The binder covered a largely helical face of its target, a DUF1841 domain-containing protein from an unclassified Nitrospirota bacterium. Aromatic and charged side chains lined this face, and the footprint continued onto neighbouring strands and loops.

Target sequence: MLFDKDNQWRFTTIAKRRLETGNLEGDDALISAAMDLHPELDAMWDLGELSATPQEVNGTVVNPFIHTALHVLIEKQLLDKSPPEAVETLNVLTGRGADRHEAVHAIAAVYAELYFTSFRRGQSFEETSYIELLRQLVVSPE

Starting minibinder, 68 residues: RRFRRLRELLRREGQEELLPDFLFAFISYVQEVQEREGRPVSEEEFDRRFDEFEEAYLEAVERILRRR

Structure prediction before any mutation:
Amino acid sequence: MLFDKDNQWRFTTIAKRRLETGNLEGDDALISAAMDLHPELDAMWDLGELSATPQEVNGTVVNPFIHTALHVLIEKQLLDKSPPEAVETLNVLTGRGADRHEAVHAIAAVYAELYFTSFRRGQSFEETSYIELLRQLVVSPE
Amino acid sequence: RRFRRLRELLRREGQEELLPDFLFAFISYVQEVQEREGRPVSEEEFDRRFDEFEEAYLEAVERILRRR
Repeated sequence: MLFDKDNQWRFTTIAKRRLETGNLEGDDALISAAMDLHPELDAMWDLGELSATPQEVNGTVVNPFIHTALHVLIEKQLLDKSPPEAVETLNVLTGRGADRHEAVHAIAAVYAELYFTSFRRGQSFEETSYIELLRQLVVSPE
Repeated sequence: RRFRRLRELLRREGQEELLPDFLFAFISYVQEVQEREGRPVSEEEFDRRFDEFEEAYLEAVERILRRR
């Protein structure tokens, strides 16, 4: 699972390795890139298991592991262009002047709300529903 | 419109943009419960645990920010 103990350990290991070497490949490089975009979380990776709990960062409260993992999830969709509508949504939002980081958050919110609803009902995540919600996001932003 | 109460509670603490983070924190918690108990969580238990998790999370957030 994306948020299980093995993935948390992977993140803390990558946080250390990214500072010591440039030899990260594949999904590990994607995780490292997401960490590059969140320098405010750098110190949190030294906390071991506590990096997956709520922490105070710059006057907000964030779970470093979950926040970074969500960015990796969306960034992988964007890299793979799967679904291509994720890239289209990002381009529309940034073309309207949204900060890229904020646009990724908006996409993550769409993904998370659908995943939550599907999980609650014991149903699989349906890509066609996700695509429709992404279209609604760009047509009628709240 | 979904999550209106949660969005409002998060907004009061300046945390509205972390709604996806909260939802996945809860999902992760429920997955741990399911793994520990070896069975799926019913919709009724899911909703009960969500309400409890929401209250506990916001109490923890308030405590962290007050501690400054």

All structures, and the binding outcomes judged from their interfaces, were computed rather than measured.

## Trial 1: position 27

p.Ile27Phe likely made the binder much looser than the starting design. Ile27, in the binder's second helix, had packed against target Tyr115, Phe116 and Phe119. Phenylalanine lost Phe116, and binder Gln15 lost its backbone hydrogen bond to target Val61. The ring may have been too bulky for this aromatic cluster, and it was rejected.

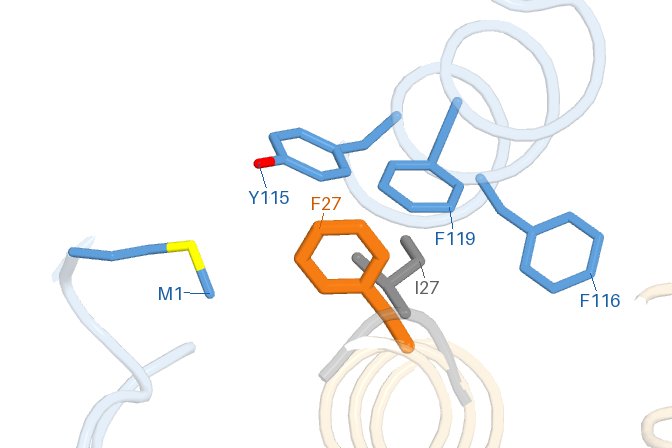
p.Ile27Phe beside target Met1, Tyr115, Phe116 and Phe119, with the old side chain gray, the new one orange and target residues blue. Throughout, dashed lines are the polar contacts of just the one model drawn; the discussion ignores those that don't recur across predictions.

## Trial 2: position 3

With p.Phe3Tyr, the predicted hold on the target was neither tighter nor looser. In the binder's N-terminal loop, Phe3 had packed against target Glu113 and Phe116. Tyrosine exchanged that packing for a hydrogen bond to Glu113, perhaps an even trade. The starting sequence remained the working design.

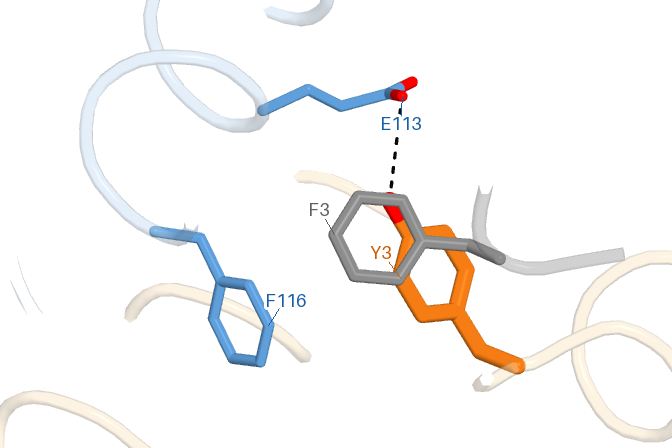
p.Phe3Tyr with target Glu113 and Phe116.

## Trial 3: position 2

p.Arg2Gly probably left the binder binding about as tightly, and was not kept. Glycine removed a hydrogen bond to target Thr117, but also a positive charge near target Arg121. The lost bond and the relieved repulsion may have cancelled.

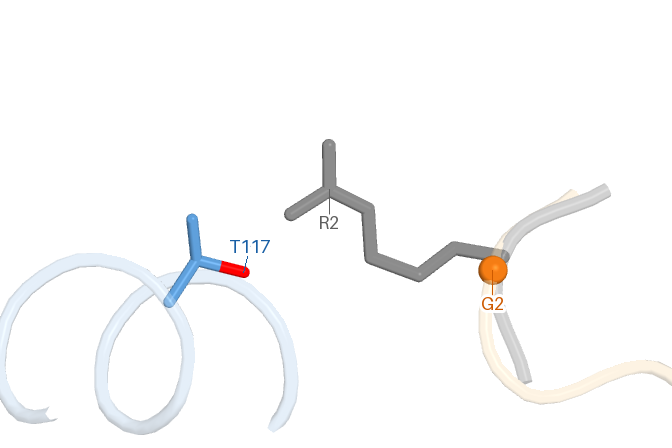
p.Arg2Gly with target Thr117.

## Trial 4: position 1

p.Arg1Gln was likely neutral for binding. Neither side chain made steady contact with the target from the binder's terminus, consistent with a position outside the interface. The working design stood.

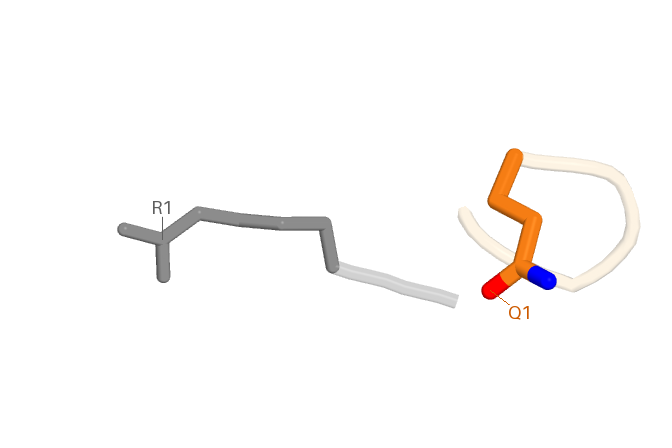
p.Arg1Gln, with the old binder laid onto the new pose and no target residue close enough to draw.

## Trial 5: positions 43, 57 and 65

p.Glu43Asp+p.Tyr57Met+p.Leu65Phe, all in the binder's third helix, was predicted to disfavor binding and was dropped. Asp43 preserved the salt bridge to target Arg120. Met57 lost the tyrosine's faint contact with target Pro54 and Val61, while Phe65 only grazed target Gly59 where leucine had packed against Glu56 and Val61. Poorer coverage of the strands was a plausible cause, although no substitution was isolated.

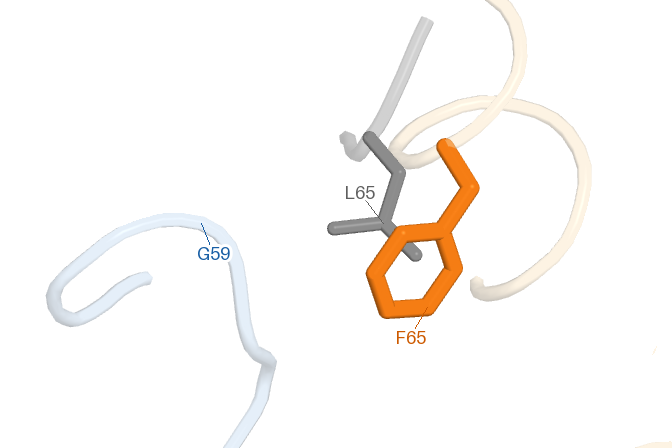
p.Leu65Phe with target Gly59, the old binder laid onto the new pose.

## Trial 6: positions 25, 50 and 64

p.Ala25Gly+p.Phe50Leu+p.Ile64Val rendered the modelled binder stickier toward the target, and the result became the working design. Gly25 skimmed target Ile66 as alanine had, and Leu50 maintained the packing on target Phe116. Val64 retained target Glu56 and Val61 but exchanged Pro54 for Gly59 and Thr60. Elsewhere, binder Pro20 gained target Ala112, while binder Phe3 lost Glu113. Smaller side chains may have let the helices settle more favorably, but the credit belonged to the set.

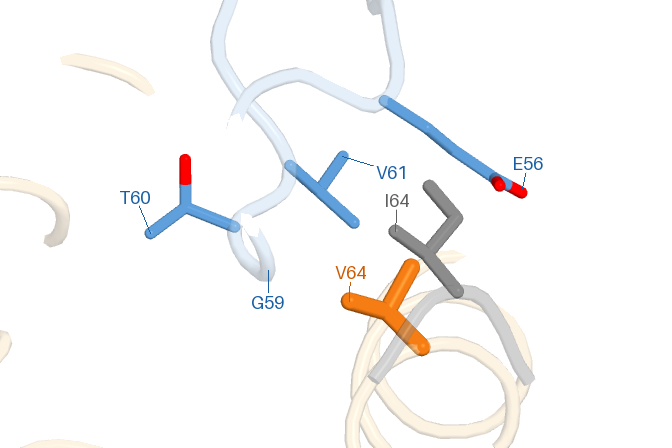
p.Ile64Val with target Glu56, Gly59, Thr60 and Val61, the old binder laid onto the new pose.

## Trial 7: positions 21, 27 and 65

p.Asp21Asn+p.Ile27Val+p.Leu65Phe likely made a far looser binder than the working design, and was discarded. Asp21 had hydrogen-bonded to target His67, whereas neutral asparagine turned toward Val62 and the backbone of Asn63. The shorter Val27 no longer reached target Tyr115, and Phe65 lost a marginal contact with Gly59. Either loss in the second helix could have mattered.

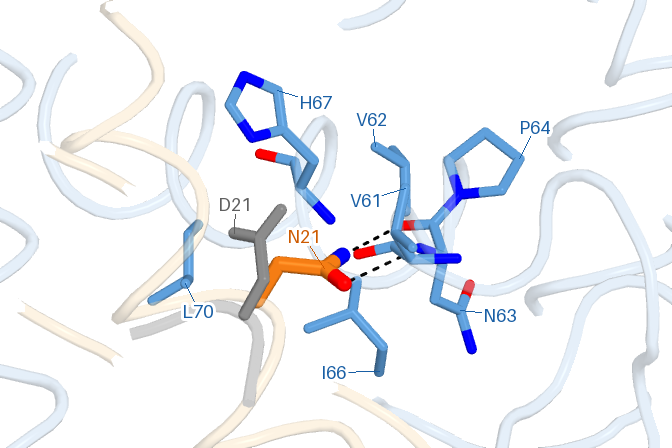
p.Asp21Asn with target Val61, Val62, Asn63, Pro64, Ile66, His67 and Leu70.

## Trial 8: position 31

After p.Gln31Glu, the computed hold on the target was essentially unchanged. The similarly shaped glutamate still packed against target Phe119 and also reached Met1, suggesting that this second-helix position tolerated a negative charge. It was not adopted.

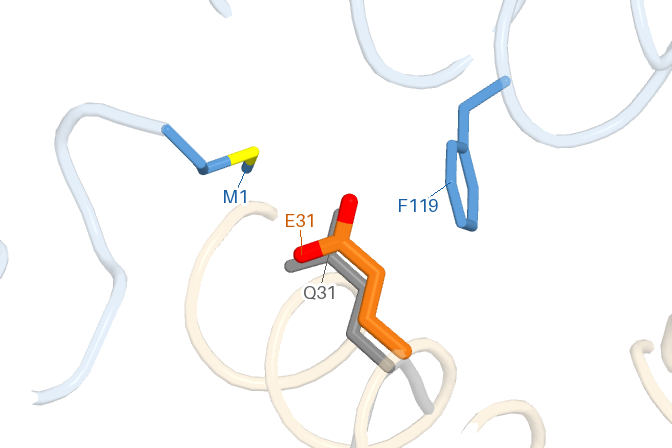
p.Gln31Glu with target Met1 and Phe119.

## Trial 9: positions 23, 27 and 68

p.Leu23Arg+p.Ile27Val+p.Arg68Leu probably left the binder binding less tightly, and was set aside. All the substituted positions kept their target partners: Ala112, Glu113 and Phe116 for Arg23, the aromatic cluster for Val27, and a glancing Gly59 for Leu68. However, binder Arg7 lost its salt bridge to Glu113. Arg23 may have disturbed that pairing by bringing charge into a mostly nonpolar seam, though it was not tested alone.

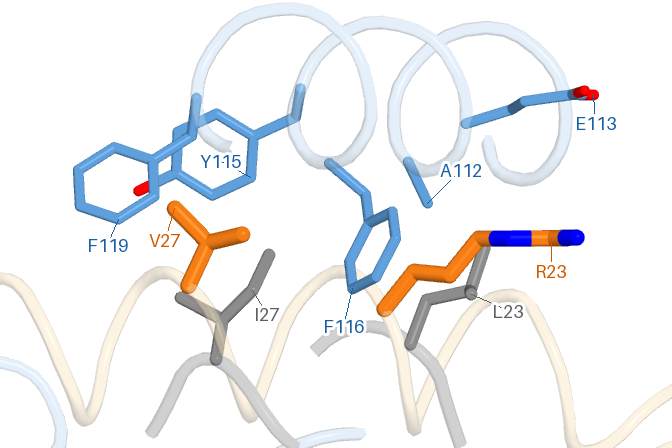
p.Ile27Val and p.Leu23Arg with target Ala112, Glu113, Tyr115, Phe116 and Phe119.

## Trial 10: positions 2, 27 and 31

p.Arg2Trp+p.Ile27Tyr+p.Gln31Met was likely very detrimental to binding, and the working design was retained. Trp2 added packing on target Phe116, Thr117 and Arg120. Tyr27 hydrogen-bonded to target Tyr115 and reached Met1, but lost Phe116, as Phe27 had. Met31 left target Phe119, and binder Glu43 lost its salt bridge to Arg120. Although confounded, the result again suggested that a ring fitted position 27 poorly.

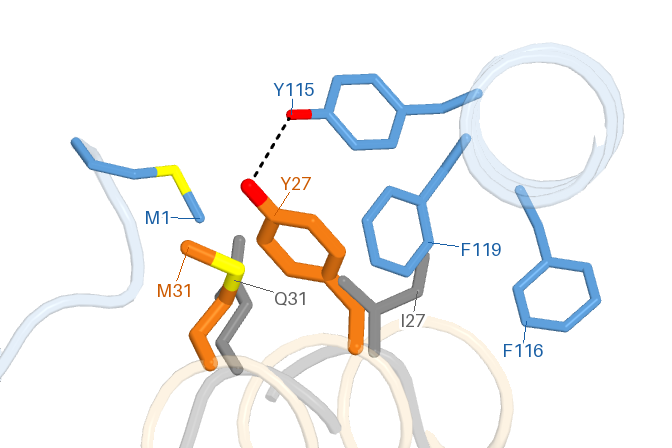
p.Ile27Tyr and p.Gln31Met with target Met1, Tyr115, Phe116 and Phe119.

## Trial 11: positions 7, 17 and 43

p.Arg7Tyr+p.Glu17Lys+p.Glu43Arg, within the binding region, was predicted to disfavor binding and was not carried forward. Tyr7, in the first helix, gave up the salt bridge to target Glu113, while Lys17 packed on target His105 as glutamate had. Arg43 hydrogen-bonded to the backbone of target Arg120, but placed a like charge where there had been a salt bridge. Lost charge pairing was the most evident explanation.

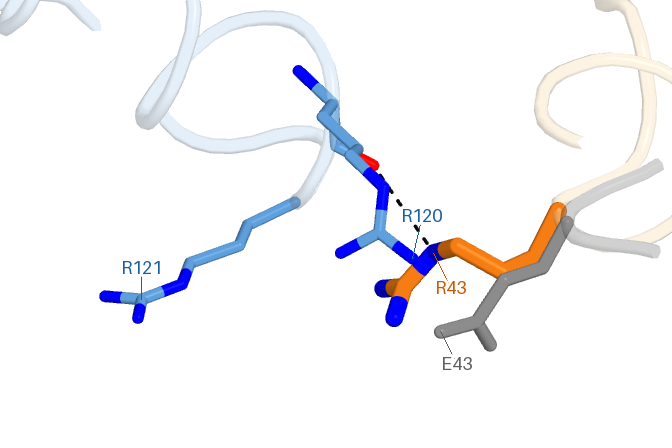
p.Glu43Arg with target Arg120 and Arg121.

## Trial 12: position 24

p.Phe24Met rendered the modelled binder no more or less sticky, so phenylalanine stayed. From the middle of the second helix, methionine still packed against target Phe3, Leu70, Ala112 and Tyr115, though no longer Ile66 or Tyr111. A flexible hydrophobic chain apparently filled this pocket adequately.

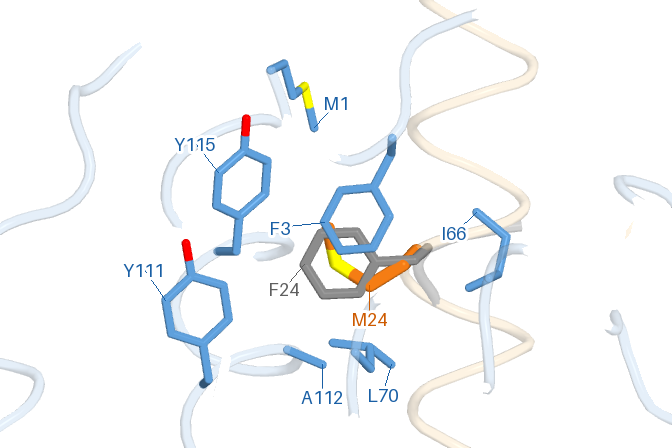
p.Phe24Met with target Met1, Phe3, Ile66, Leu70, Tyr111, Ala112 and Tyr115.

## Trial 13: position 19

p.Leu19Arg likely made the binder far looser, and was rejected. Leucine had only brushed target Glu113, whereas arginine formed a salt bridge with it. Binder Phe24 lost target Ile66, but that contact had seemed dispensable in trial 12, so the contacts did not explain the decline. Leu19 may have supported the binder's own fold.

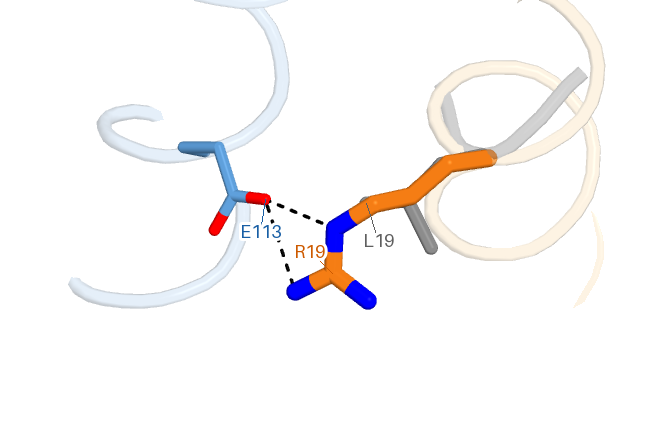
p.Leu19Arg with target Glu113.

## Trial 14: position 3

With p.Phe3Tyr, the predicted hold on the target was tighter, and this variant became the working design. Binder Phe3 had by now been packing only against target Phe116. Tyrosine kept that contact and added a hydrogen bond to Glu113, while binder Glu43 gained packing on Arg120. Unlike in trial 2, the hydroxyl cost the ring no packing, which may explain why the outcome depended on the background.

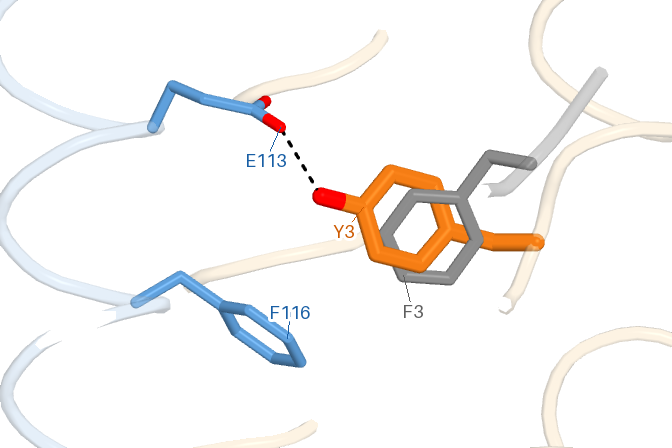
p.Phe3Tyr with target Glu113 and Phe116.

## Trial 15: positions 15, 21 and 43

p.Gln15Arg+p.Asp21Asn+p.Glu43Asp probably left the binder binding much less tightly, and was not retained. Arg15 lost glutamine's hydrogen bond to the backbone of target Gly59 and most of its packing on Thr60. Asn21 kept the backbone bond to target Asn63 but again abandoned His67. The shorter Asp43 scarcely reached target Arg120 and, unlike in trial 5, formed no salt bridge. These polar losses could not be ranked individually.

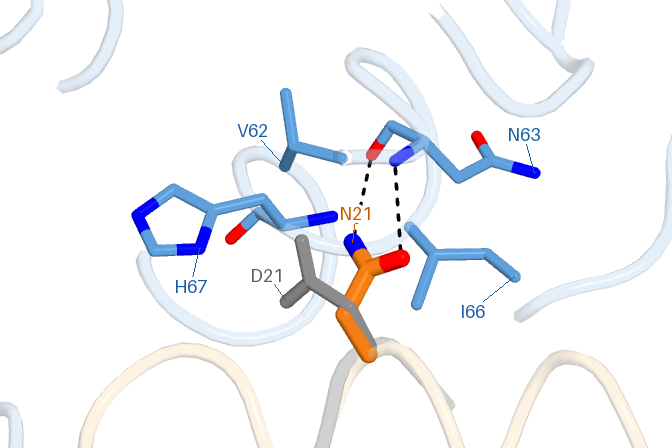
p.Asp21Asn with target Val62, Asn63, Ile66 and His67.

## Trial 16: position 32

p.Glu32Asn was likely neutral for binding, and the working design stood. Glutamate had barely reached target Lys5 and asparagine made no steady contact, so this second-helix position appeared peripheral.

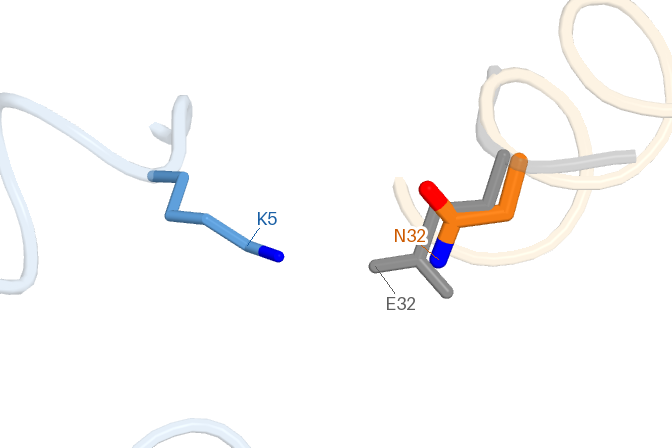
p.Glu32Asn with target Lys5.

## The resulting design

The best design came from trial 14 and carried p.Phe3Tyr+p.Ala25Gly+p.Phe50Leu+p.Ile64Val. Its interface was confidently modelled, and it was predicted to bind far better than the starting design.

Final sequence: RRYRRLRELLRREGQEELLPDFLFGFISYVQEVQEREGRPVSEEEFDRRLDEFEEAYLEAVERVLRRR

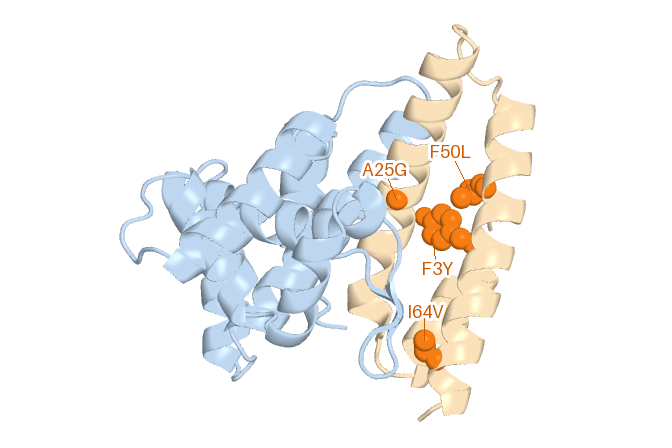
The final complex, with the target pale blue, the binder pale orange and side chains differing from the start as orange spheres.

The predictions favored a hydrophobic core against target Ala112, Tyr115, Phe116 and Phe119, built from binder Leu23, Phe24 and Ile27 and flanked by Phe26, Val30, Phe46 and Leu50. Position 27 suited isoleucine, while position 24 accepted phenylalanine or methionine. Val64 covered the target's strands in the better designs.

Around this core, they favored binder Tyr3 and Arg7 facing target Glu113, provided the tyrosine still packed on Phe116. Binder Glu43 and Asp47 paired with target Arg120, Asp21 with His67, and Gln15 with the Gly59 backbone, although evidence for these pairings came only from combined substitutions or the modelled contacts. Positions 1, 2, 31 and 32 tolerated the single substitutions tried.

The predictions argued against rings at position 27 and arginine at 19, even with its new salt bridge. Less certainly, they disfavored asparagine at 21, arginine at 15, 23 or 43, and phenylalanine at 65.